Interviewer: The target is UPF0102 protein NFA_41430 from Nocardia farcinica, and its site is a largely helical surface bordered by loops. We start from a 64-residue minibinder.

Target sequence: MASATILARVGDKQALGAHGEELAARFLRDAGMEIVARNWRCRYGELDLIARDAQTTAFVEVKTRRGLGFGTPAEAVTFTKRQRIRRLALLWLAEQDGPWQQIRFDVVSVLMTPGHRPVIDHLKAVF

Starting binder: MSEELEEEFRDIIIAYTELYKDKNGKLPDIDVLLKFYKKVYNDEETEEKFEEIAEEVLREFRAR

Backbone model:
Amino acid sequence: MASATILARVGDKQALGAHGEELAARFLRDAGMEIVARNWRCRYGELDLIARDAQTTAFVEVKTRRGLGFGTPAEAVTFTKRQRIRRLALLWLAEQDGPWQQIRFDVVSVLMTPGHRPVIDHLKAVF
Amino acid sequence: MSEELEEEFRDIIIAYTELYKDKNGKLPDIDVLLKFYKKVYNDEETEEKFEEIAEEVLREFRAR
Repeated sequence: MASATILARVGDKQALGAHGEELAARFLRDAGMEIVARNWRCRYGELDLIARDAQTTAFVEVKTRRGLGFGTPAEAVTFTKRQRIRRLALLWLAEQDGPWQQIRFDVVSVLMTPGHRPVIDHLKAVF
Repeated sequence: MSEELEEEFRDIIIAYTELYKDKNGKLPDIDVLLKFYKKVYNDEETEEKFEEIAEEVLREFRAR
């Protein structure tokens, strides 16, 4: 009983996250940014979205949550997570051809409320 | 220079050295690490400290 409930929650969270990332990518493209990579991985971790905003490369963390009338605060990106994201970004840059690039670190918050349109907030340069 | 930046340098040098070795079958030399530094930091103020840390990390890898 508890195992099935836990597995159902994990499955729902994975589907929610994948849908949120698709919404975030579309939102960024509609705003004029180019999606350079999704789910870039190396053995040290994964970057959600990498996008080009004019001459700046944005490393975008996507935070997806479900709201049902009881507000759940958007979870901040912890100091430890920020450091990991920065390390991954530098490793990605090392693989790219061309000169040094300006970078920034963004968060896209995706709130999905049943029966409502998703609410998407793009927080630029949050770290 | 902050302790936080020095820790970042050490961590990134270790990670890049491991990825370089996996890809190329050998450890990077210091010139490879300085080229990496130019590409991702491009900051003359901290290059000397980066080089110091890179030499320490390479010595540790060579001692393995």

How do they meet?

Designer: The binder's first two helices cover a nonpolar patch formed by the target's L90, L91, L93 and A94. Around it lie the target's positively charged R43, R86 and R87 and aromatic Y44, F79 and W100. All structures and binding effects here come from computation rather than measurement. Each design is compared with the parent, the best one so far.

Interviewer: What does I to V at binder position 12 do?

Designer: It is computed to be favorable, and this design becomes the parent. In the first helix, I12 lies against the target's R87, L90 and L91, whereas V12 keeps only L90. Valine is one carbon smaller, so it may let the helix settle more comfortably despite touching less.

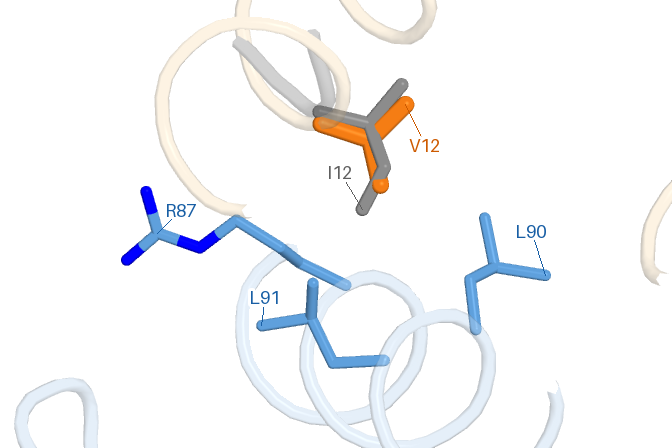
I to V at position 12, with the old side chain gray, the new one orange, and target R87, L90 and L91 blue. The close-ups each come from a single predicted structure, whose polar contacts are dashed; the text follows the consensus of the predictions, so the two can differ.

Interviewer: And E to Y at position 8?

Designer: That comes out far behind in the prediction. E8, in the first helix, rests on target R86 and forms a salt bridge with it. The tyrosine design has no reliable placement, but losing the negative charge beside an arginine is a plausible cause.

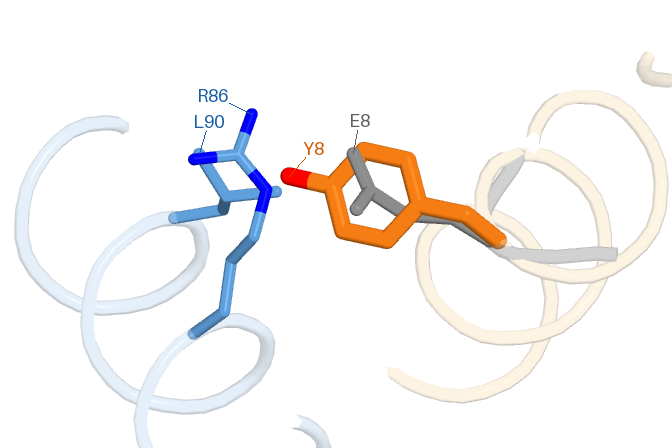
E to Y at position 8, overlaid on the parent's pose near target R86 and L90.

Interviewer: What about L to V at position 19, K to N at 39 and V to W at 40?

Designer: Together they are computed to be strongly unfavorable. In the parent, L19 contacts target Y44 and L91, K39 hydrogen-bonds to the backbone of target Q96 and G98, and V40 nestles among target L90, L93 and A94. The new binding mode is uncertain. Tryptophan may be too bulky and the other two too short, but their effects cannot be separated.

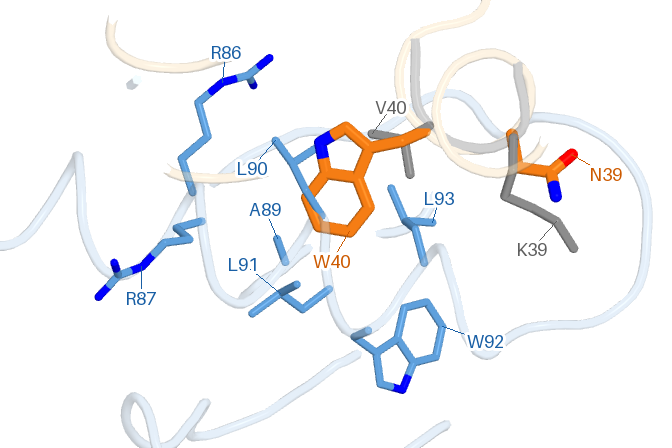
V to W at position 40 and K to N at 39, overlaid on the parent's pose near target L90, W92 and L93.

Interviewer: Suppose we take D to I at position 22, K to Y at 38 and K to R at 39.

Designer: The design comes out about level in the prediction, so the parent stays. The binder sits differently: position 22 trades its salt bridge with target R43 for nonpolar contact with target W100. Position 38 gives up a faint touch on W100, position 39 loses its backbone hydrogen bonds, and both now only graze target Q83. With the pose changed, this says little about each replacement in the original arrangement.

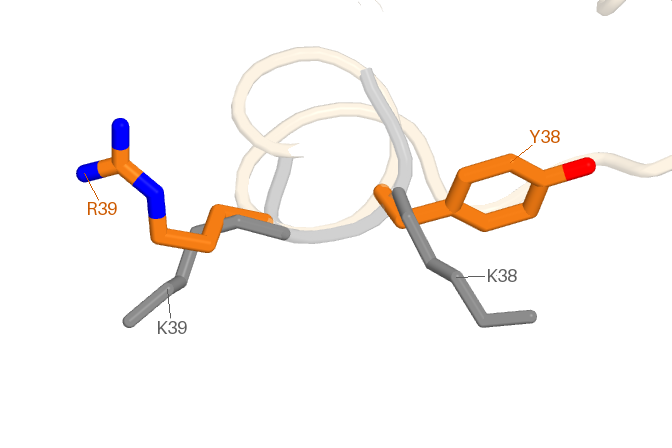
K to R at position 39 and K to Y at 38, with the parent overlaid on the new pose.

Interviewer: How does L to S at position 19 fare alone?

Designer: It is computed to be highly unfavorable. Leucine in the first helix covers target Y44 and L91, and with serine no dependable pose emerges. A small polar side chain probably cannot supply that hydrophobic cover.

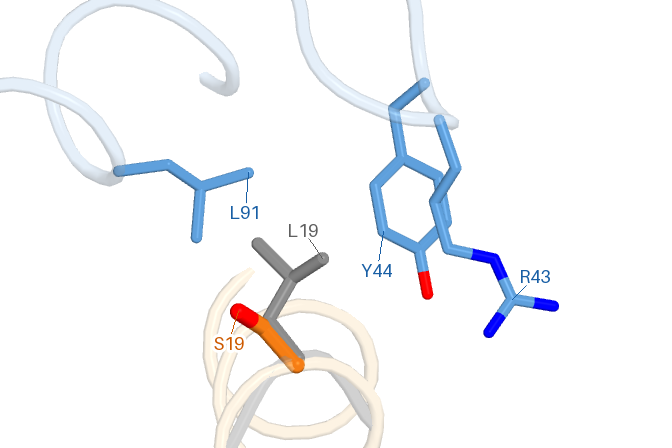
L to S at position 19, overlaid on the parent's pose near target R43, Y44 and L91.

Interviewer: And V to L at position 12?

Designer: Leucine comes out behind in the prediction. It adds target L91 to valine's contact with L90, but the second helix is affected too. Binder V40 loses target A94, while binder K39 gains contact with A94 and loses its hydrogen bond to target G98. With isoleucine also trailing valine, this spot seems to have limited room.

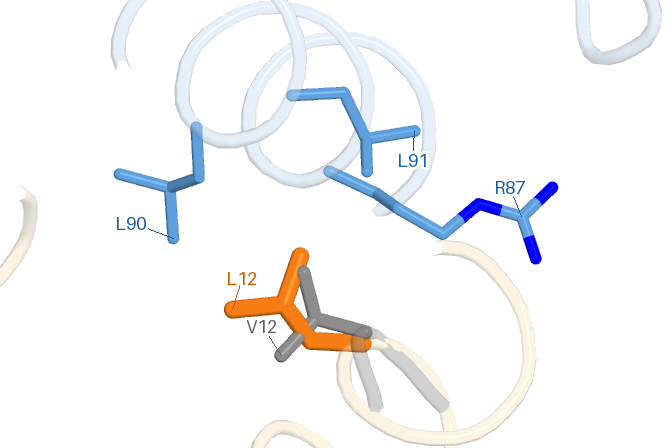
V to L at position 12, beside target R87, L90 and L91.

Interviewer: What happens with Y to F at position 41?

Designer: The replacement is computed to be unfavorable. Y41, in the second helix, leans on target L90. F41 reaches target R86 and R87 as well, but in a different pose. The missing hydroxyl may suit this partly polar edge, though no contact establishes why.

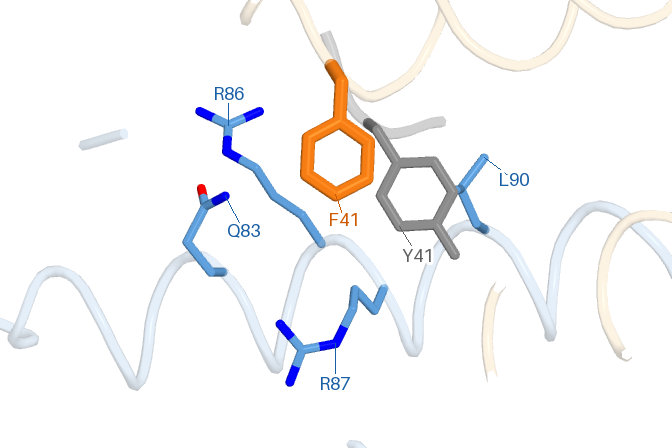
Y to F at position 41, with the parent overlaid on the new pose near target Q83, R86, R87 and L90.

Interviewer: How about A to V at position 15?

Designer: It comes out a long way behind in the prediction. The methyl group of A15 tucks against target Y44 and L91, and the valine design cannot be placed with confidence. A branched side chain probably crowds the spot where the first helix approaches the target.

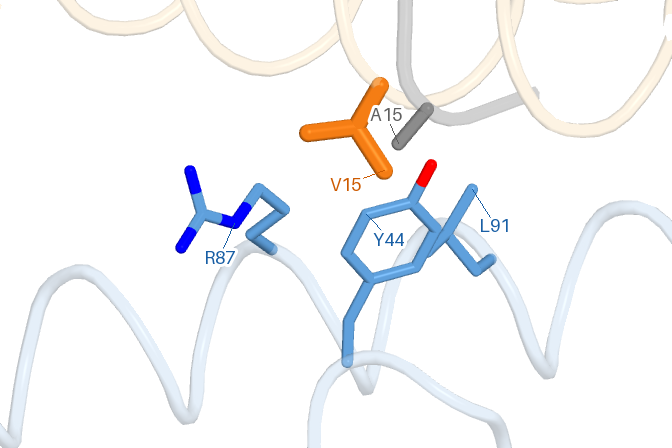
A to V at position 15, beside target Y44, R87 and L91.

Interviewer: Take E to A at position 18, Y to R at 41 and N to S at 42.

Designer: That set is computed to be very unfavorable. The parent's E18 hydrogen-bonds to target Y44, its Y41 meets target L90, and its loop residue N42 rests on target W100. No trustworthy pose shows what replaces these contacts. Removing an acid and adding an arginine may suit this positively charged site poorly, but no single cause is isolated.

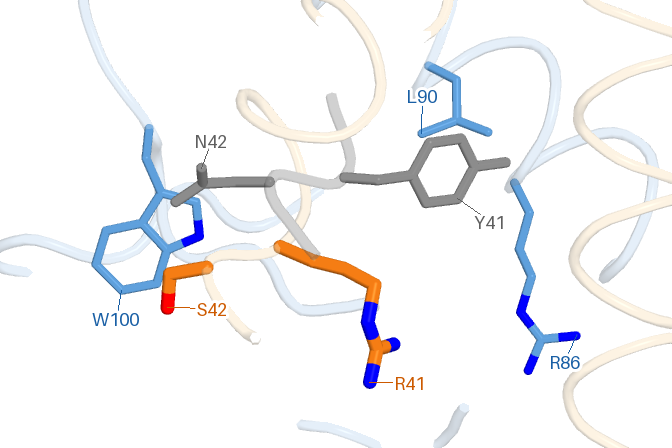
Y to R at position 41 and N to S at 42, near target R86, L90 and W100.

Interviewer: What does E to I at position 6 do?

Designer: It comes out ahead in the prediction and is carried forward alongside V12. Neither residue at this first-helix position makes a consistent contact with the target, so the interface does not explain the gain. An effect on the binder's own fold is possible.

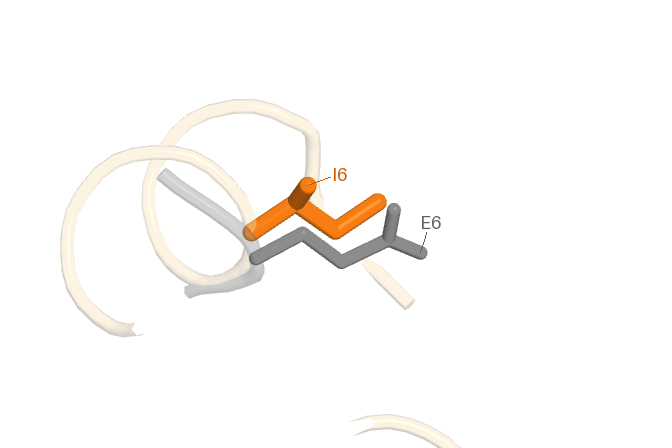
E to I at position 6, with no target residue close enough to be drawn.

Interviewer: And D to W at position 11, L to M at 19 and Y to L at 41?

Designer: This design comes out far behind in the prediction. Where D11 only brushes target R87, W11 lies against target Y44, R87 and L91. M19 keeps Y44 and L91 but loses target R43, and L41 only skims target L90 and W100. Elsewhere, binder E8 leaves target R86 for Q83 and R87, and binder Y16 loses target L91. The added bulk may cost more in displaced contacts than it supplies, though any of the replacements could contribute.

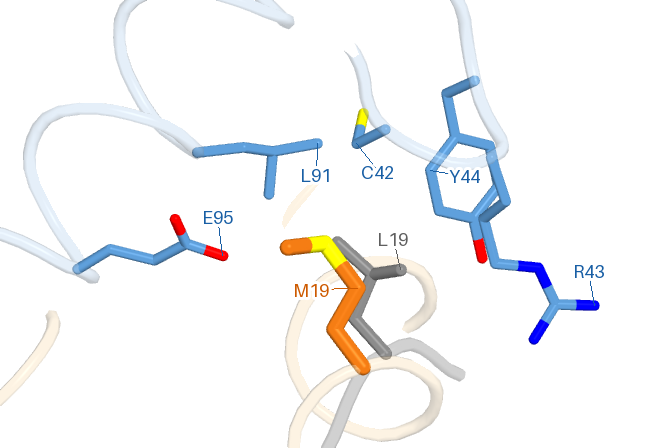
L to M at position 19, beside target C42, R43, Y44, L91 and E95.

Interviewer: What about F to L at position 36?

Designer: It is computed to be strongly unfavorable. F36 in the second helix contacts target A94, while the leucine design has no convincing placement. Both are hydrophobic, so the ring's reach or shape probably matters, perhaps also in holding the binder's helices together.

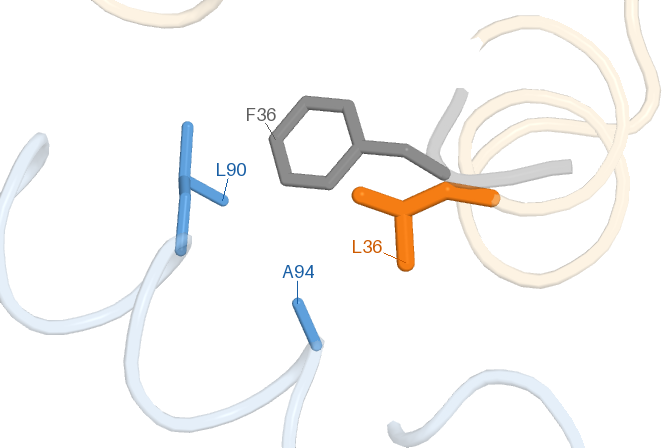
F to L at position 36, overlaid on the parent's pose near target L90 and A94.

Interviewer: And D to E at position 22?

Designer: It is computed to be roughly neutral, and the parent keeps D22. Both acids form a salt bridge from the first helix to target R43. The longer glutamate also lies along that arginine, with no evident benefit.

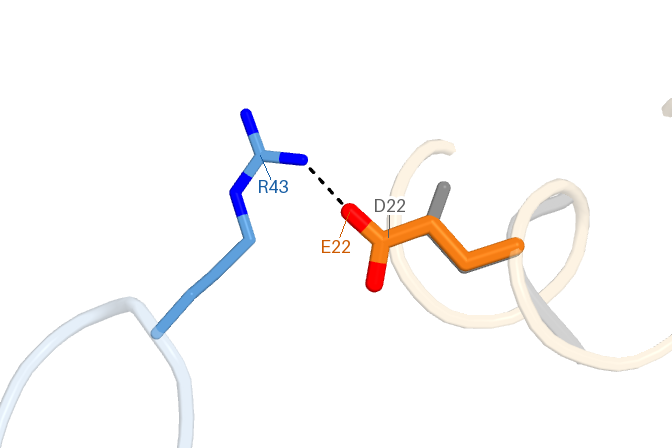
D to E at position 22, beside target R43.

Interviewer: How do D to N at position 11, E to D at 18 and V to I at 57 fare?

Designer: They come out ahead in the prediction, and all three enter the parent. D18 retains glutamate's salt bridge to target R43 and hydrogen bond to target Y44, and now also rests against that tyrosine. Binder V12 gains contact with target R87. N11, like D11, scarcely reaches R87, and position 57 in the third helix has no lasting target contact either way. The shorter acid may give a closer fit, but the credit belongs to the set.

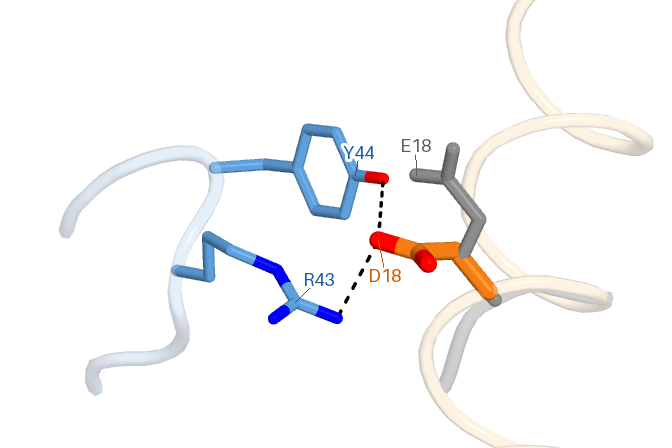
E to D at position 18, beside target R43 and Y44.

Interviewer: Consider D to P at position 18, K to R at 39 and V to A at 40.

Designer: The combination is computed to be highly unfavorable. It alters the parent's contacts from D18 to target R43 and Y44, from K39 to the target's loop backbone, and from V40 to the nonpolar patch, and it yields no reliable pose. Proline may disrupt the first helix and alanine may leave a gap, but neither is examined alone.

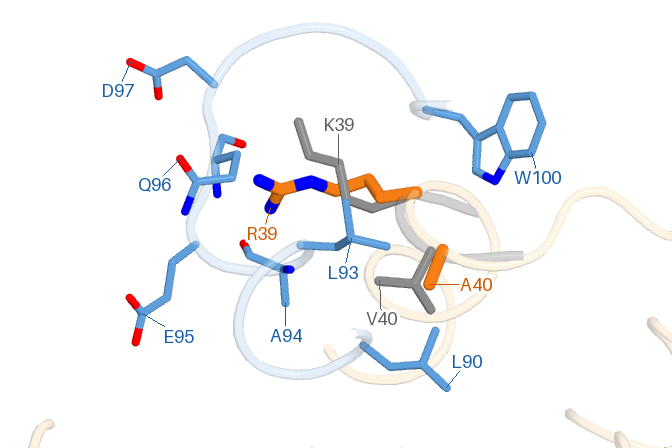
K to R at position 39 and V to A at 40, overlaid on the parent's pose near target L90, L93, A94, Q96 and W100.

Interviewer: What about A to F at position 15, V to M at 40 and N to K at 42?

Designer: That design comes out far behind in the prediction. In the parent, A15 fits against target Y44 and L91, V40 against target L90, L93 and A94, and N42 against target W100. All three replacements are larger, so crowding is a reasonable guess, although the new arrangement is too uncertain to show it.

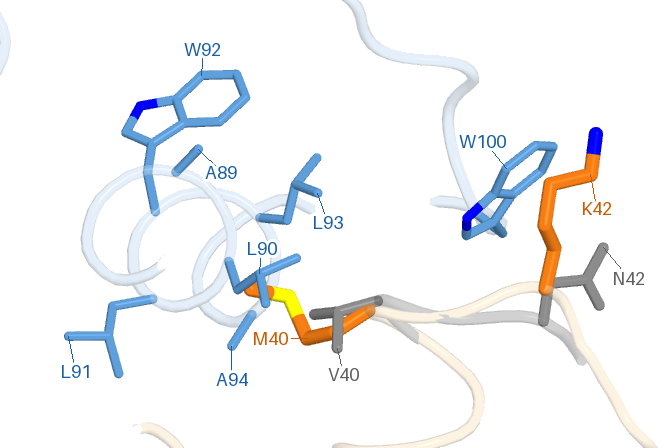
V to M at position 40 and N to K at 42, overlaid on the parent's pose near target L90, L93, A94 and W100.

Interviewer: And I to T at position 14, D to H at 18 and D to E at 22?

Designer: They are computed to be unfavorable together. Position 14 only grazes target Y44 before and after, and E22 keeps the salt bridge to target R43. H18, however, loses aspartate's salt bridge and hydrogen bond and hardly reaches R43 or Y44, while binder V12 loses target R87. Since E22 alone is neutral in an earlier parent, losing the acid at 18 is the likeliest cause, though T14 may contribute.

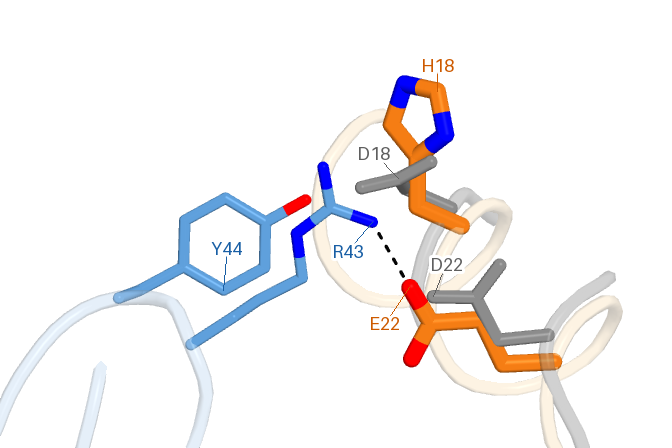
D to H at position 18 and D to E at 22, beside target R43 and Y44.

Interviewer: Which design is best overall?

Designer: The one carrying E to I at position 6, D to N at 11, I to V at 12, E to D at 18 and V to I at 57. It comes out far ahead of the start in the prediction, with a confidently modelled interface.

Its sequence: MSEELIEEFRNVIIAYTDLYKDKNGKLPDIDVLLKFYKKVYNDEETEEKFEEIAEEILREFRAR

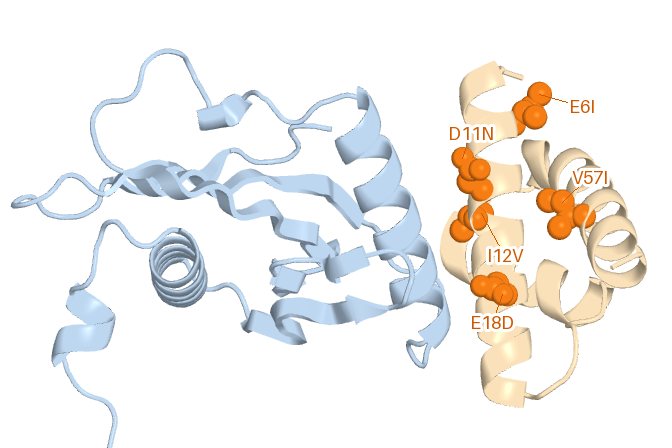
The whole final complex, with the target pale blue, the binder pale orange and side chains that differ from the start as orange spheres.

Interviewer: So what does this target want from a binder?

Designer: The predictions favor a closely fitted hydrophobic center. On the binder's first helix, that means a compact V12 against target R87 and L90, a tiny A15 and a full-sized L19 against target Y44 and L91, and Y16 over target L91 and A94. On the second, they favor aromatic F36 at target A94, V40 among target L90, L93 and A94, and tyrosine over phenylalanine at 41.

Around that center, they favor acids facing the target's arginines: E8 for R86, and D18 plus either acid at 22 for R43. The best design also keeps E4 on target F79, K39 bonded to the backbone of target Q96 and G98, and N42 on target W100, though none of these is varied alone. Isoleucine at 6 helps for reasons the contacts leave open.

The predictions argue against enlarging binder positions 12 or 15, putting a small polar residue at 19, removing the ring at 36 or swapping the acid at 8 for an aromatic. More tentatively, since the evidence comes from combined replacements, they favor keeping an acid at 18 and leaving V40 as it is.